The starting design was a nanobody, the single variable domain of a heavy-chain antibody, set against the DUF3227 domain-containing protein from Candidatus Bathyarchaeota archaeon. Everything I describe, the structures and the binding outcomes alike, was computed by a structure prediction model, and none of it was measured. Residues are numbered straight along each chain as shown.

The target's sequence: MTETEELFNNILIEAIDEGLLILSESGREVVYFHLHNFYGLKKEDIPKNLVTFLNCIRKIFGSGAFVIEKSIIRTLYKKIGLEFSEKEEYDFIKCLDALKEHFRKGL
The starting binder's sequence: QVQLVESGGGLVQPGGRLRLSCAASGFTVSNGLTQWYRQSPGTERELVAAIAGSKGTTDYGDSVKGRFTISRDNAKTTVYLEMNSLKPEDTATYYCSAFARRGPYWGRGTQVTVSS

The two are predicted to dock like this:
């Protein structure tokens, strides 16, 4: 993993951490508990296992998971200096892949 | 012991209004995620509206955007769904959901019927 990839992944972990606060601090900890105990995934490993992370939150929240996904994306946009549009529809994986590529090129 | 009780459903004509209430006990609504879902027979539950976090950020399903408004009253531990310009397609059982200590909790639902 390159230094650029490692930096982006750290920013993404921060965005996940902050984005989950829409659940409150205790709600965030429940998500991390589920992720670790039912999916074997630690917080620091989420960037390399995004599909697993997404499956976990979609199992917990059902169709309402998009609210959490959007919160994470919004936070990530802010952290990398891009404007987020509340009116756009975001695909979580596609969006994060595009942001990673943008971050790599913009360095 | 999280309990959610929905109320305010009923029969209304197309173009009408209703206000649904979700009274929560054993759960504070001030900084968590509360959602309204709806379900018609033979379909899956679909998200209608959500209110989340200390800022009270809102989100809506596409079919209700611009017509429905979610809000909350933290002092009364109640979340509301203001429904305007109702259509026959809005006919469903409406459920309140809250995420708390052990995962999502659901109310029993309140029926909304939009018919002439």
């Amino acid at each position: 993993m390159t230094e650029t990839e490692e930096l982006f992944n750290n920013i993404l972990i921060e965005a996940i951490d902050e984005g989950l606060l829409i659940l409150s601090e205790s709600g965030r900890e429940v998500v991390y508990f589920h992720l670790h105990n039912f999916y074997g995934l630690k917080k620091e490993d989420i960037p390399k296992n995004l599909v697993t992370f997404l499956n976990c939150i979609r199992k917990i929240f059902g169709s309402g998971a998009f609210v959490i996904e959007k919160s994470i994306i919004r936070t990530l946009y802010k952290k990398i200096g891009l404007e987020f549009s509340e009116k756009e529809e975001y695909d979580f994986i596609k969006c994060l892949d595009a942001l990673k590529e943008h971050f790599r090129k913009g360095l | 012991q999280v309990q959610l009780v929905e109320s305010g459903g009923g029969l209304v004509q197309p173009g009408g209004r209703l206000r649904l209430s979700c009274a929560a006990s054993g759960f504070t609504v001030s900084n968590g995620l509360t959602q309204w879902y709806r379900q018609s027979p033979g379909t899956e539950r679909e998200l209608v509206a959500a209110i989340a976090g200390s800022k009270g950020t809102t989100d809506y399903g596409d079919s209700v955007k611009g017509r429905f408004t979610i809000s909350r009253d933290n002092a009364k531990t109640t979340v509301y769904l203001e429904m305007n310009s109702l259509k026959p397609e809005d006919t469903a059982t409406y459920y309140c959901s809250a995420f708390a200590r052990r995962g999502p909790y659901w109310g029993r639902g309140t029926q909304v019927t939009v018919s002439s």

In its predicted pose, the binder sat on a largely greasy, helical patch of the target. Its first loop placed Leu33 against the target's Leu23 and Phe61. The second loop packed Ala52 on the target's Ile22, while Asp59 lay against target Phe66 and formed a salt bridge with target Lys70. From the third loop, Phe99 packed on target Gly27, Val30, Ile60 and Phe61. The framework helped too: the Tyr37 side chain hydrogen-bonded to the target's backbone at Phe61 and Gly64, and Leu47 packed on target Gly64 and Phe66. One awkward spot was binder Asp62, close to target Glu89, which has the same charge. That design was our first current lead.

The first variant carried K55G + T57N + D59N, all in the second loop. It is worth a look, because it was predicted to impair binding to the target relative to the current lead. Lys55 had no lasting contact to lose, and Thr57 only grazed target Arg74. Asp59 held the salt bridge with target Lys70, and asparagine has no charge with which to replace it, a plausible reason for the loss. The model could not place this variant confidently, so its new contacts can't be read, and the three mutations weren't separated. The lead stayed put.

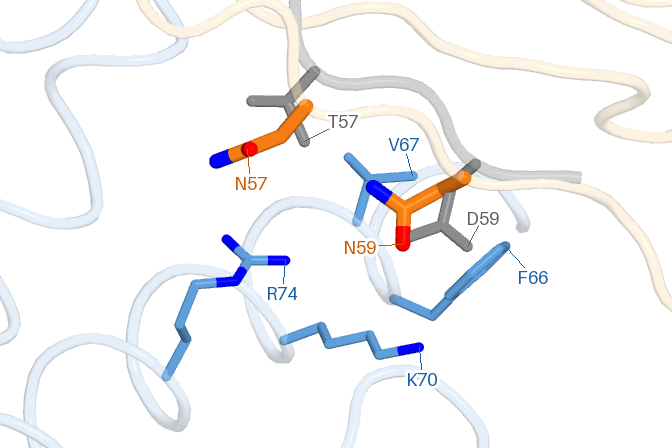
Close-up of D59N and T57N, with old side chains in gray, new ones in orange and the target's Phe66, Val67, Lys70 and Arg74 in blue. These views use one predicted model apiece and draw its polar contacts as dashes; only those that persist from model to model count as bonds in the text.

Next came F99M + R102V + P104L, in the third loop. Against the current lead, its predicted effect on binding was favorable. Met99 kept the packing on target Gly27, Val30 and Phe61 but gave up Ile60. Val102 lightly met target Val30 and His34, where Arg102 had held nothing steadily, and Leu104 packed on target Phe61. Trading a charged side chain for nonpolar ones probably suited this greasy surface, though no single mutation can claim the credit. All three were carried forward in a new lead.

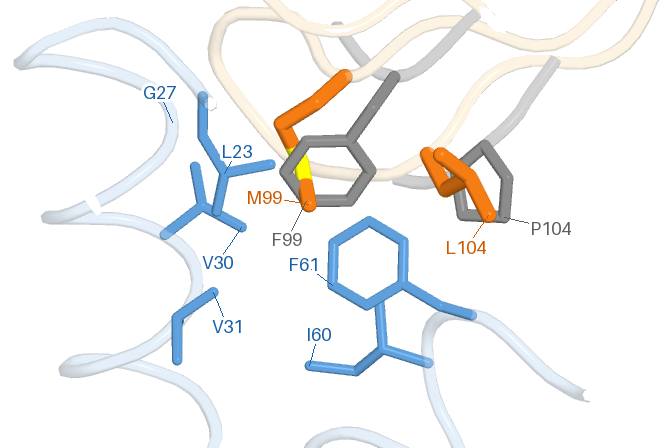
Close-up of F99M and P104L beside the target's Leu23, Gly27, Val30, Val31, Ile60 and Phe61.

The following variant was G32K + G53K. The complex formed by the target and this binder was likely much looser than with the current lead. Gly32 had brushed target Ile22, Leu23 and Ser24, and Gly53 had brushed target Ile22. Two long, charged side chains in place of two glycines were probably too bulky for such close quarters. With no reliable pose for the variant, that remains an inference, and the lead was unchanged.

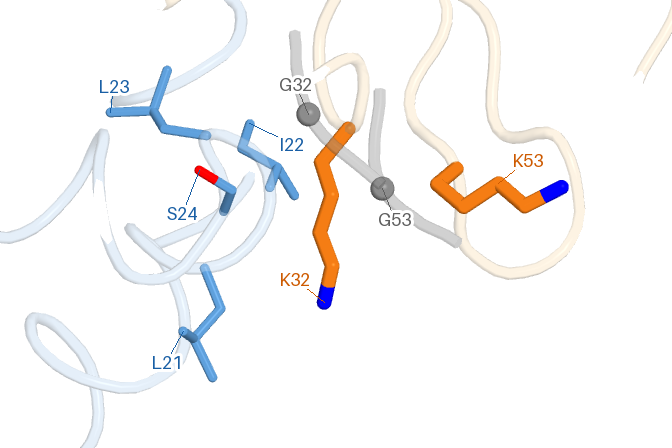
Close-up of G32K and G53K, with the target's Leu21, Ile22, Leu23 and Ser24 drawn.

Then came L33M + K55G. It is worth a look, because it was predicted to improve binding to the target by a large step over the current lead. Met33 kept its backbone hydrogen bond with target Ile22 and shifted its packing from target Leu23 and Phe61 to Ile22, Leu23 and Val67. Position 55 touched nothing steadily before or after. Elsewhere, Asp59 gained target Val67, Leu104 gained target Ile60, and the backbone of Val102 hydrogen-bonded to target His34. Gln35 lost a hydrogen bond to the target's backbone at Gly64, and Leu47 lost target Ser63. Methionine's long, flexible, nonpolar side chain may explain the new packing, but the pair was never split. Both mutations joined the lead.

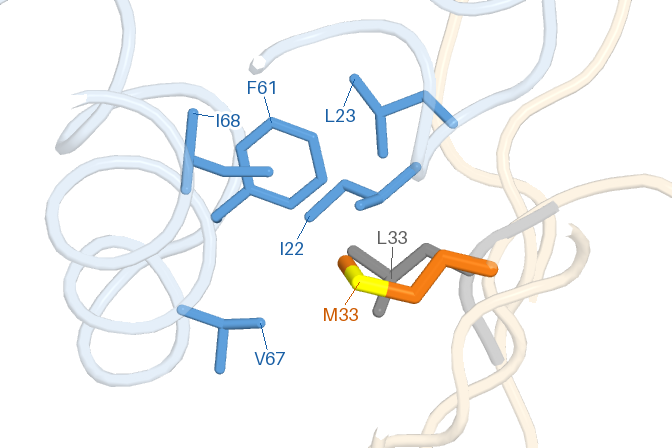
Close-up of L33M beside the target's Ile22, Leu23, Phe61, Val67 and Ile68.

S54R + D59N + G103S followed. For this variant the predicted effect on binding was strongly unfavorable against the current lead. Ser54 had no steady contact, and Gly103 only skimmed target Val30 and His34. Asp59 packed on target Phe66 and Val67 and paired with Lys70, so the lost charge is again a reasonable suspect. The model gave no trustworthy pose, and the three mutations can't be told apart here. The lead held.

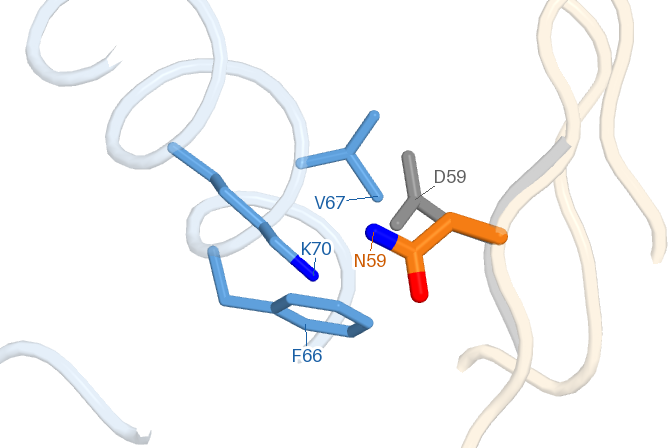
D59N laid onto the earlier design's pose, with the target's Phe66, Val67 and Lys70 drawn.

One of those three, G103S, then appeared alone. The complex formed by the target and the binder bearing it was likely far looser than with the current lead. Ser103 still grazed target Val30 but no longer His34, and neighboring Leu104 lost its packing on target Ile60. Even a small side chain may have been too much at this glycine. The lead kept Gly103.

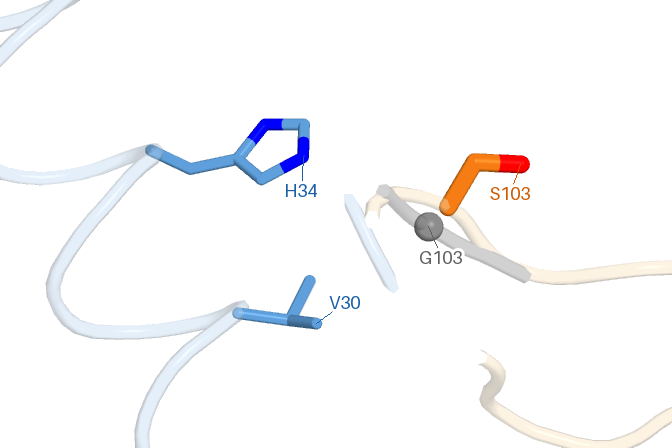
Close-up of G103S beside the target's Val30 and His34.

The next variant combined T57F + M99F + L104V. It is worth a look, because it was predicted to impair binding to the target severely compared with the current lead. Met99 had covered target Gly27, Val30 and Phe61, and Leu104 had packed on target Ile60 and Phe61; Thr57 had only a passing touch with target Arg74. Valine is shorter than leucine, so it may have filled the space at 104 less well. No dependable pose was available to check this, and the mutations stayed entangled. The lead was retained.

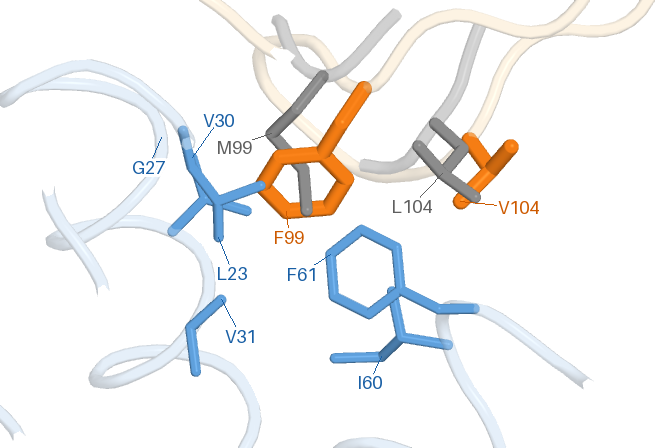
Close-up of M99F and L104V beside the target's Leu23, Gly27, Val30, Val31, Ile60 and Phe61.

After that came A52I + G103N. Its predicted effect on binding was strongly unfavorable against the current lead. Ala52 had packed neatly on target Ile22, and Gly103 lightly touched target Val30 and His34. Both replacements are larger, so crowding is a fair guess, but the variant's pose was too uncertain to show it. The lead was not replaced.

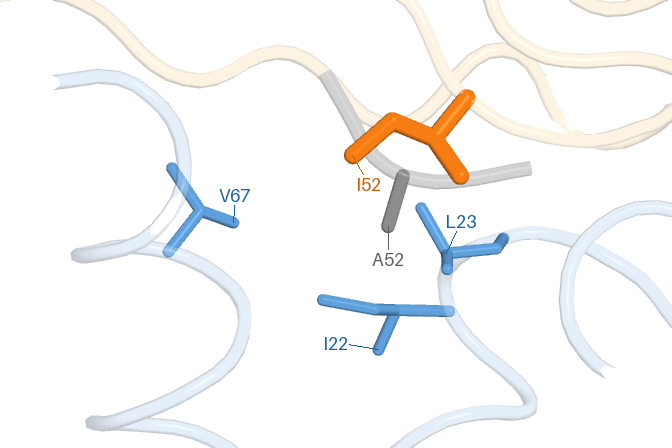
Close-up of A52I beside the target's Ile22, Leu23 and Val67.

S54R was then seen on its own. The complex formed by the target and the binder bearing it was likely much looser than with the current lead. Here the contacts offer no explanation: neither Ser54 nor Arg54 held any target residue steadily, and no other contact was seen to change. The lead kept its serine.

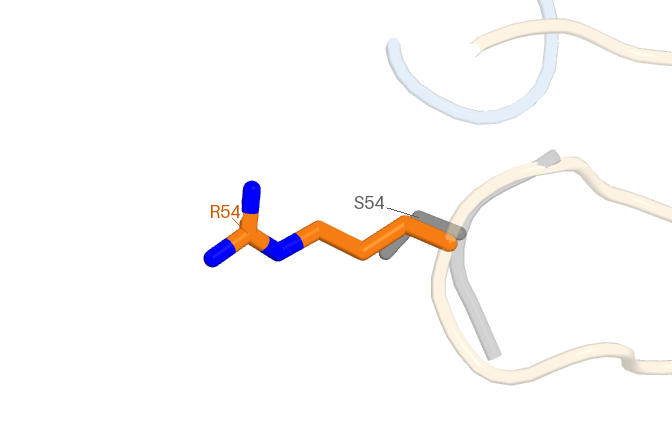
Close-up of S54R, where no target residue lies near enough to be drawn.

Q35F, in the first loop, is worth a look, because it was predicted to improve binding to the target over the current lead. Gln35 had merely grazed target Phe61, whereas Phe35 packed on it. An aromatic, nonpolar side chain is a natural partner for another, which probably helped. There was a price: Met33 lost its backbone hydrogen bond with target Ile22, and Met99 lost target Gly27. The variant still came out ahead, and Phe35 entered the lead.

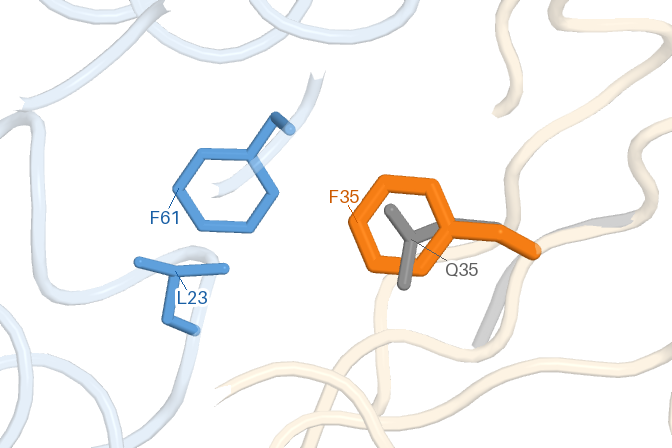
Close-up of Q35F beside the target's Leu23 and Phe61.

With G103L, the predicted effect on binding was strongly unfavorable against the current lead. Leu103 made no steady contact, losing even the light touch Gly103 had on target Val30 and His34. Leu47 regained target Ser63, while Asp59 came near target Glu86, which carries the same charge. As with serine, a side chain at 103 seems to have been poorly accommodated, greasy or not. Glycine stayed in the lead.

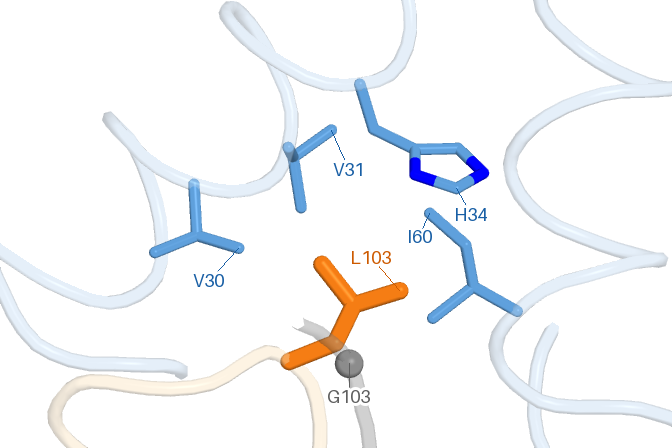
Close-up of G103L beside the target's Val30, Val31, His34 and Ile60.

F35Y changed the lead's new phenylalanine. The complex formed by the target and the binder bearing it was likely far looser than with the current lead. Phe35 had packed on target Phe61; Tyr35 could not be placed with confidence. Tyrosine is also aromatic but adds a polar hydroxyl, which may not have suited this site. Phe35 remained.

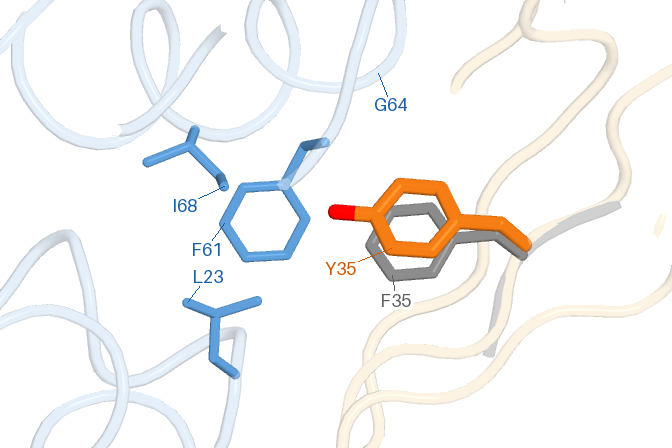
Close-up of F35Y beside the target's Leu23, Phe61, Gly64 and Ile68.

L104K is worth a look, because it was predicted to impair binding to the target severely relative to the current lead. The Lys104 side chain gained a hydrogen bond to the target's backbone at Ile60 and still packed on that residue, but it lost Phe61. Leu47 also regained target Ser63. Putting a charge in a nonpolar setting probably cost more than those contacts returned. The lead kept Leu104.

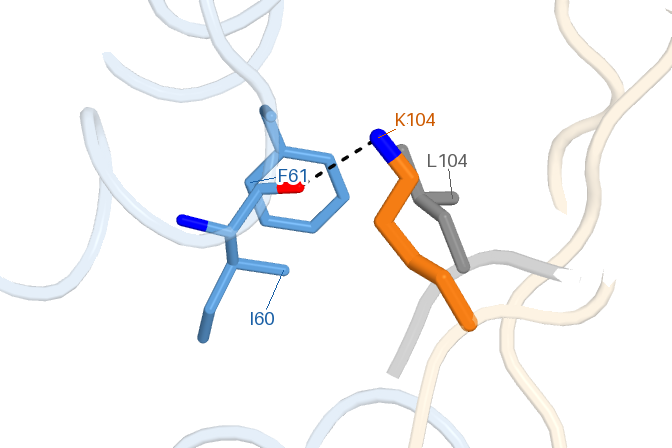
Close-up of L104K beside the target's Ile60 and Phe61.

S54R + T57N + D59N came next, with a predicted effect on binding that was strongly unfavorable against the current lead. S54R had already done badly alone. Neither Ser54 nor Thr57 had a steady contact, while Asp59 packed on target Phe66 and Val67 and held Lys70, a charge pairing that asparagine can't keep. The new pose was unreliable, so D59N's own share is unknown. The lead stood.

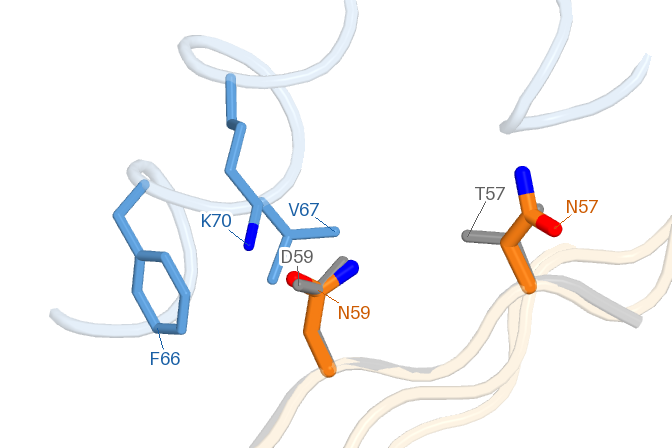
D59N and T57N laid onto the earlier design's pose, with the target's Phe66, Val67 and Lys70 drawn.

Next, N31F + D59N + L104N. The complex formed by the target and this binder was likely much looser than with the current lead. Asn31 had lightly met target Leu23 and Ser24; Asp59 and Leu104 had carried the salt bridge to target Lys70 and the packing on target Ile60 and Phe61. Polar asparagine was probably a poor stand-in for leucine, but without a confident pose the blame can't be divided. Nothing was carried forward.

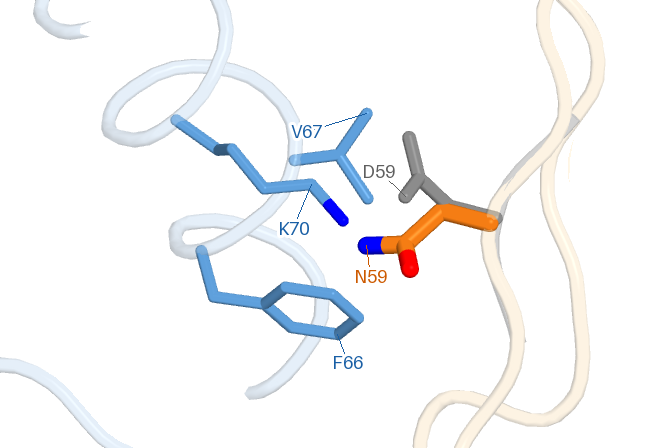
D59N laid onto the earlier design's pose, with the target's Phe66, Val67 and Lys70 drawn.

V102T + L104S is worth a look, because it was predicted to impair binding to the target compared with the current lead, plainly though not drastically. Thr102 lost the backbone hydrogen bond to target His34, and Ser104 only skimmed target Ile60, with Phe61 gone. Phe35 gained target Leu23, Leu47 gained Ser63 and Met99 gained Gly27, yet these didn't make up the difference. Serine is small and polar, which likely weakened the packing. The lead was unchanged.

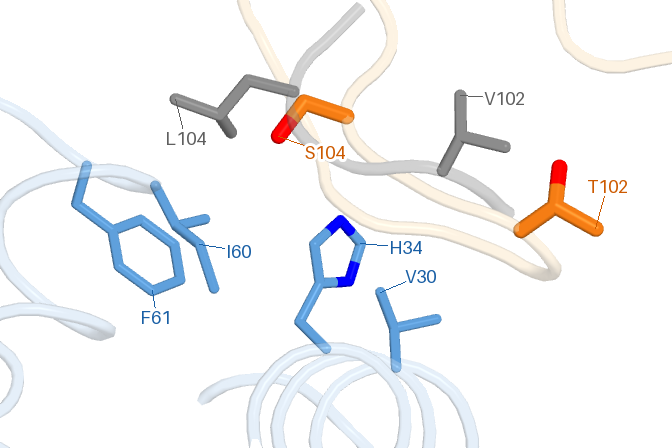
Close-up of L104S and V102T beside the target's Val30, His34, Ile60 and Phe61.

For G53L + M99L + L104D, the predicted effect on binding was strongly unfavorable against the current lead. Gly53 had brushed target Ile22, Met99 had packed on target Val30 and Phe61, and Leu104 on target Ile60 and Phe61. Aspartate's charge was probably unwelcome beside those last two, though the pose was too uncertain to confirm it or to separate the mutations. The lead remained.

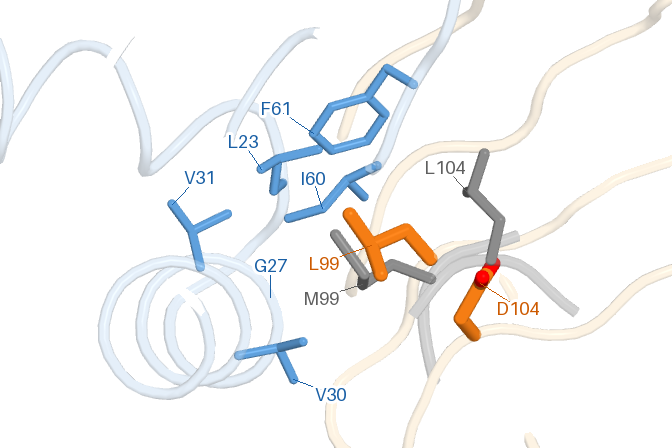
M99L and L104D laid onto the earlier design's pose, with the target's Leu23, Gly27, Val30, Val31, Ile60 and Phe61 drawn.

Then F35G + L104I. The complex formed by the target and this binder was likely far looser than with the current lead. Gly35 has no side chain to pack on target Phe61, and that contact vanished. Ile104 only grazed target Ile60 and Phe61. Met33 lost target Ile22 and Ala50 lost Val67, while Met99 regained Gly27. The two mutations weren't tested apart, and the lead kept both original residues.

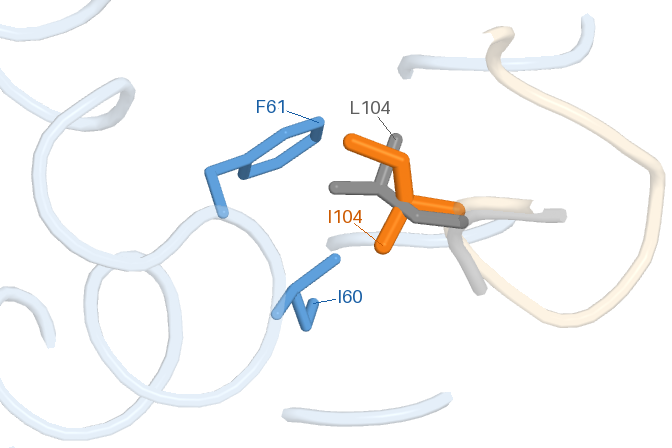
Close-up of L104I beside the target's Ile60 and Phe61.

That left the Q35F variant as the best design overall, predicted to bind far better than the starting one. It carried L33M, Q35F, K55G, F99M, R102V and P104L.

The final binder's sequence: QVQLVESGGGLVQPGGRLRLSCAASGFTVSNGMTFWYRQSPGTERELVAAIAGSGGTTDYGDSVKGRFTISRDNAKTTVYLEMNSLKPEDTATYYCSAMARVGLYWGRGTQVTVSS

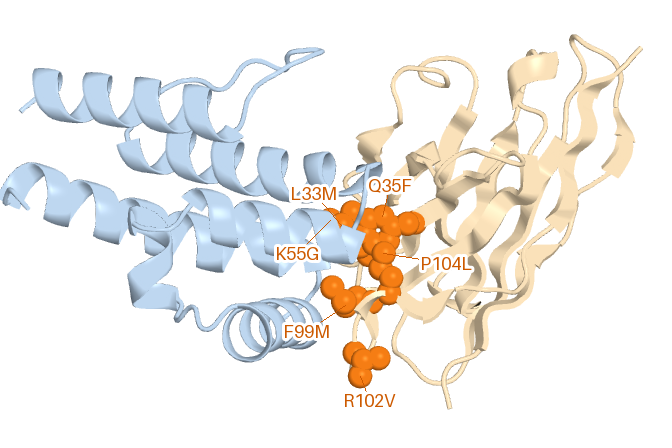
The whole final complex, with the target in pale blue, the binder in pale orange and the side chains that differ from the start as orange spheres.

So what did this target want from a binder? The predictions favored a nonpolar core around the target's Phe61. Position 35 did best with phenylalanine, ahead of glutamine and tyrosine in single changes. Position 104 favored leucine: lysine failed alone, and shorter, branched, polar or acidic replacements failed in company. Methionine at 33 and 99 and valine at 102 belonged to winning combinations, so their separate worth is unproven.

Around that core, the predictions favored keeping Asp59 for target Lys70, although D59N was never isolated. Gly103 was best left bare, since serine and leucine each failed alone. Adding bulk at Gly32, Ala52 or Gly53 looked risky, but only from combined changes. Ser54 was best left alone too, for reasons the contacts don't reveal. Tyr37 and Leu47 were never varied, and their contacts with the target's Phe61 to Phe66 stretch argue for keeping them.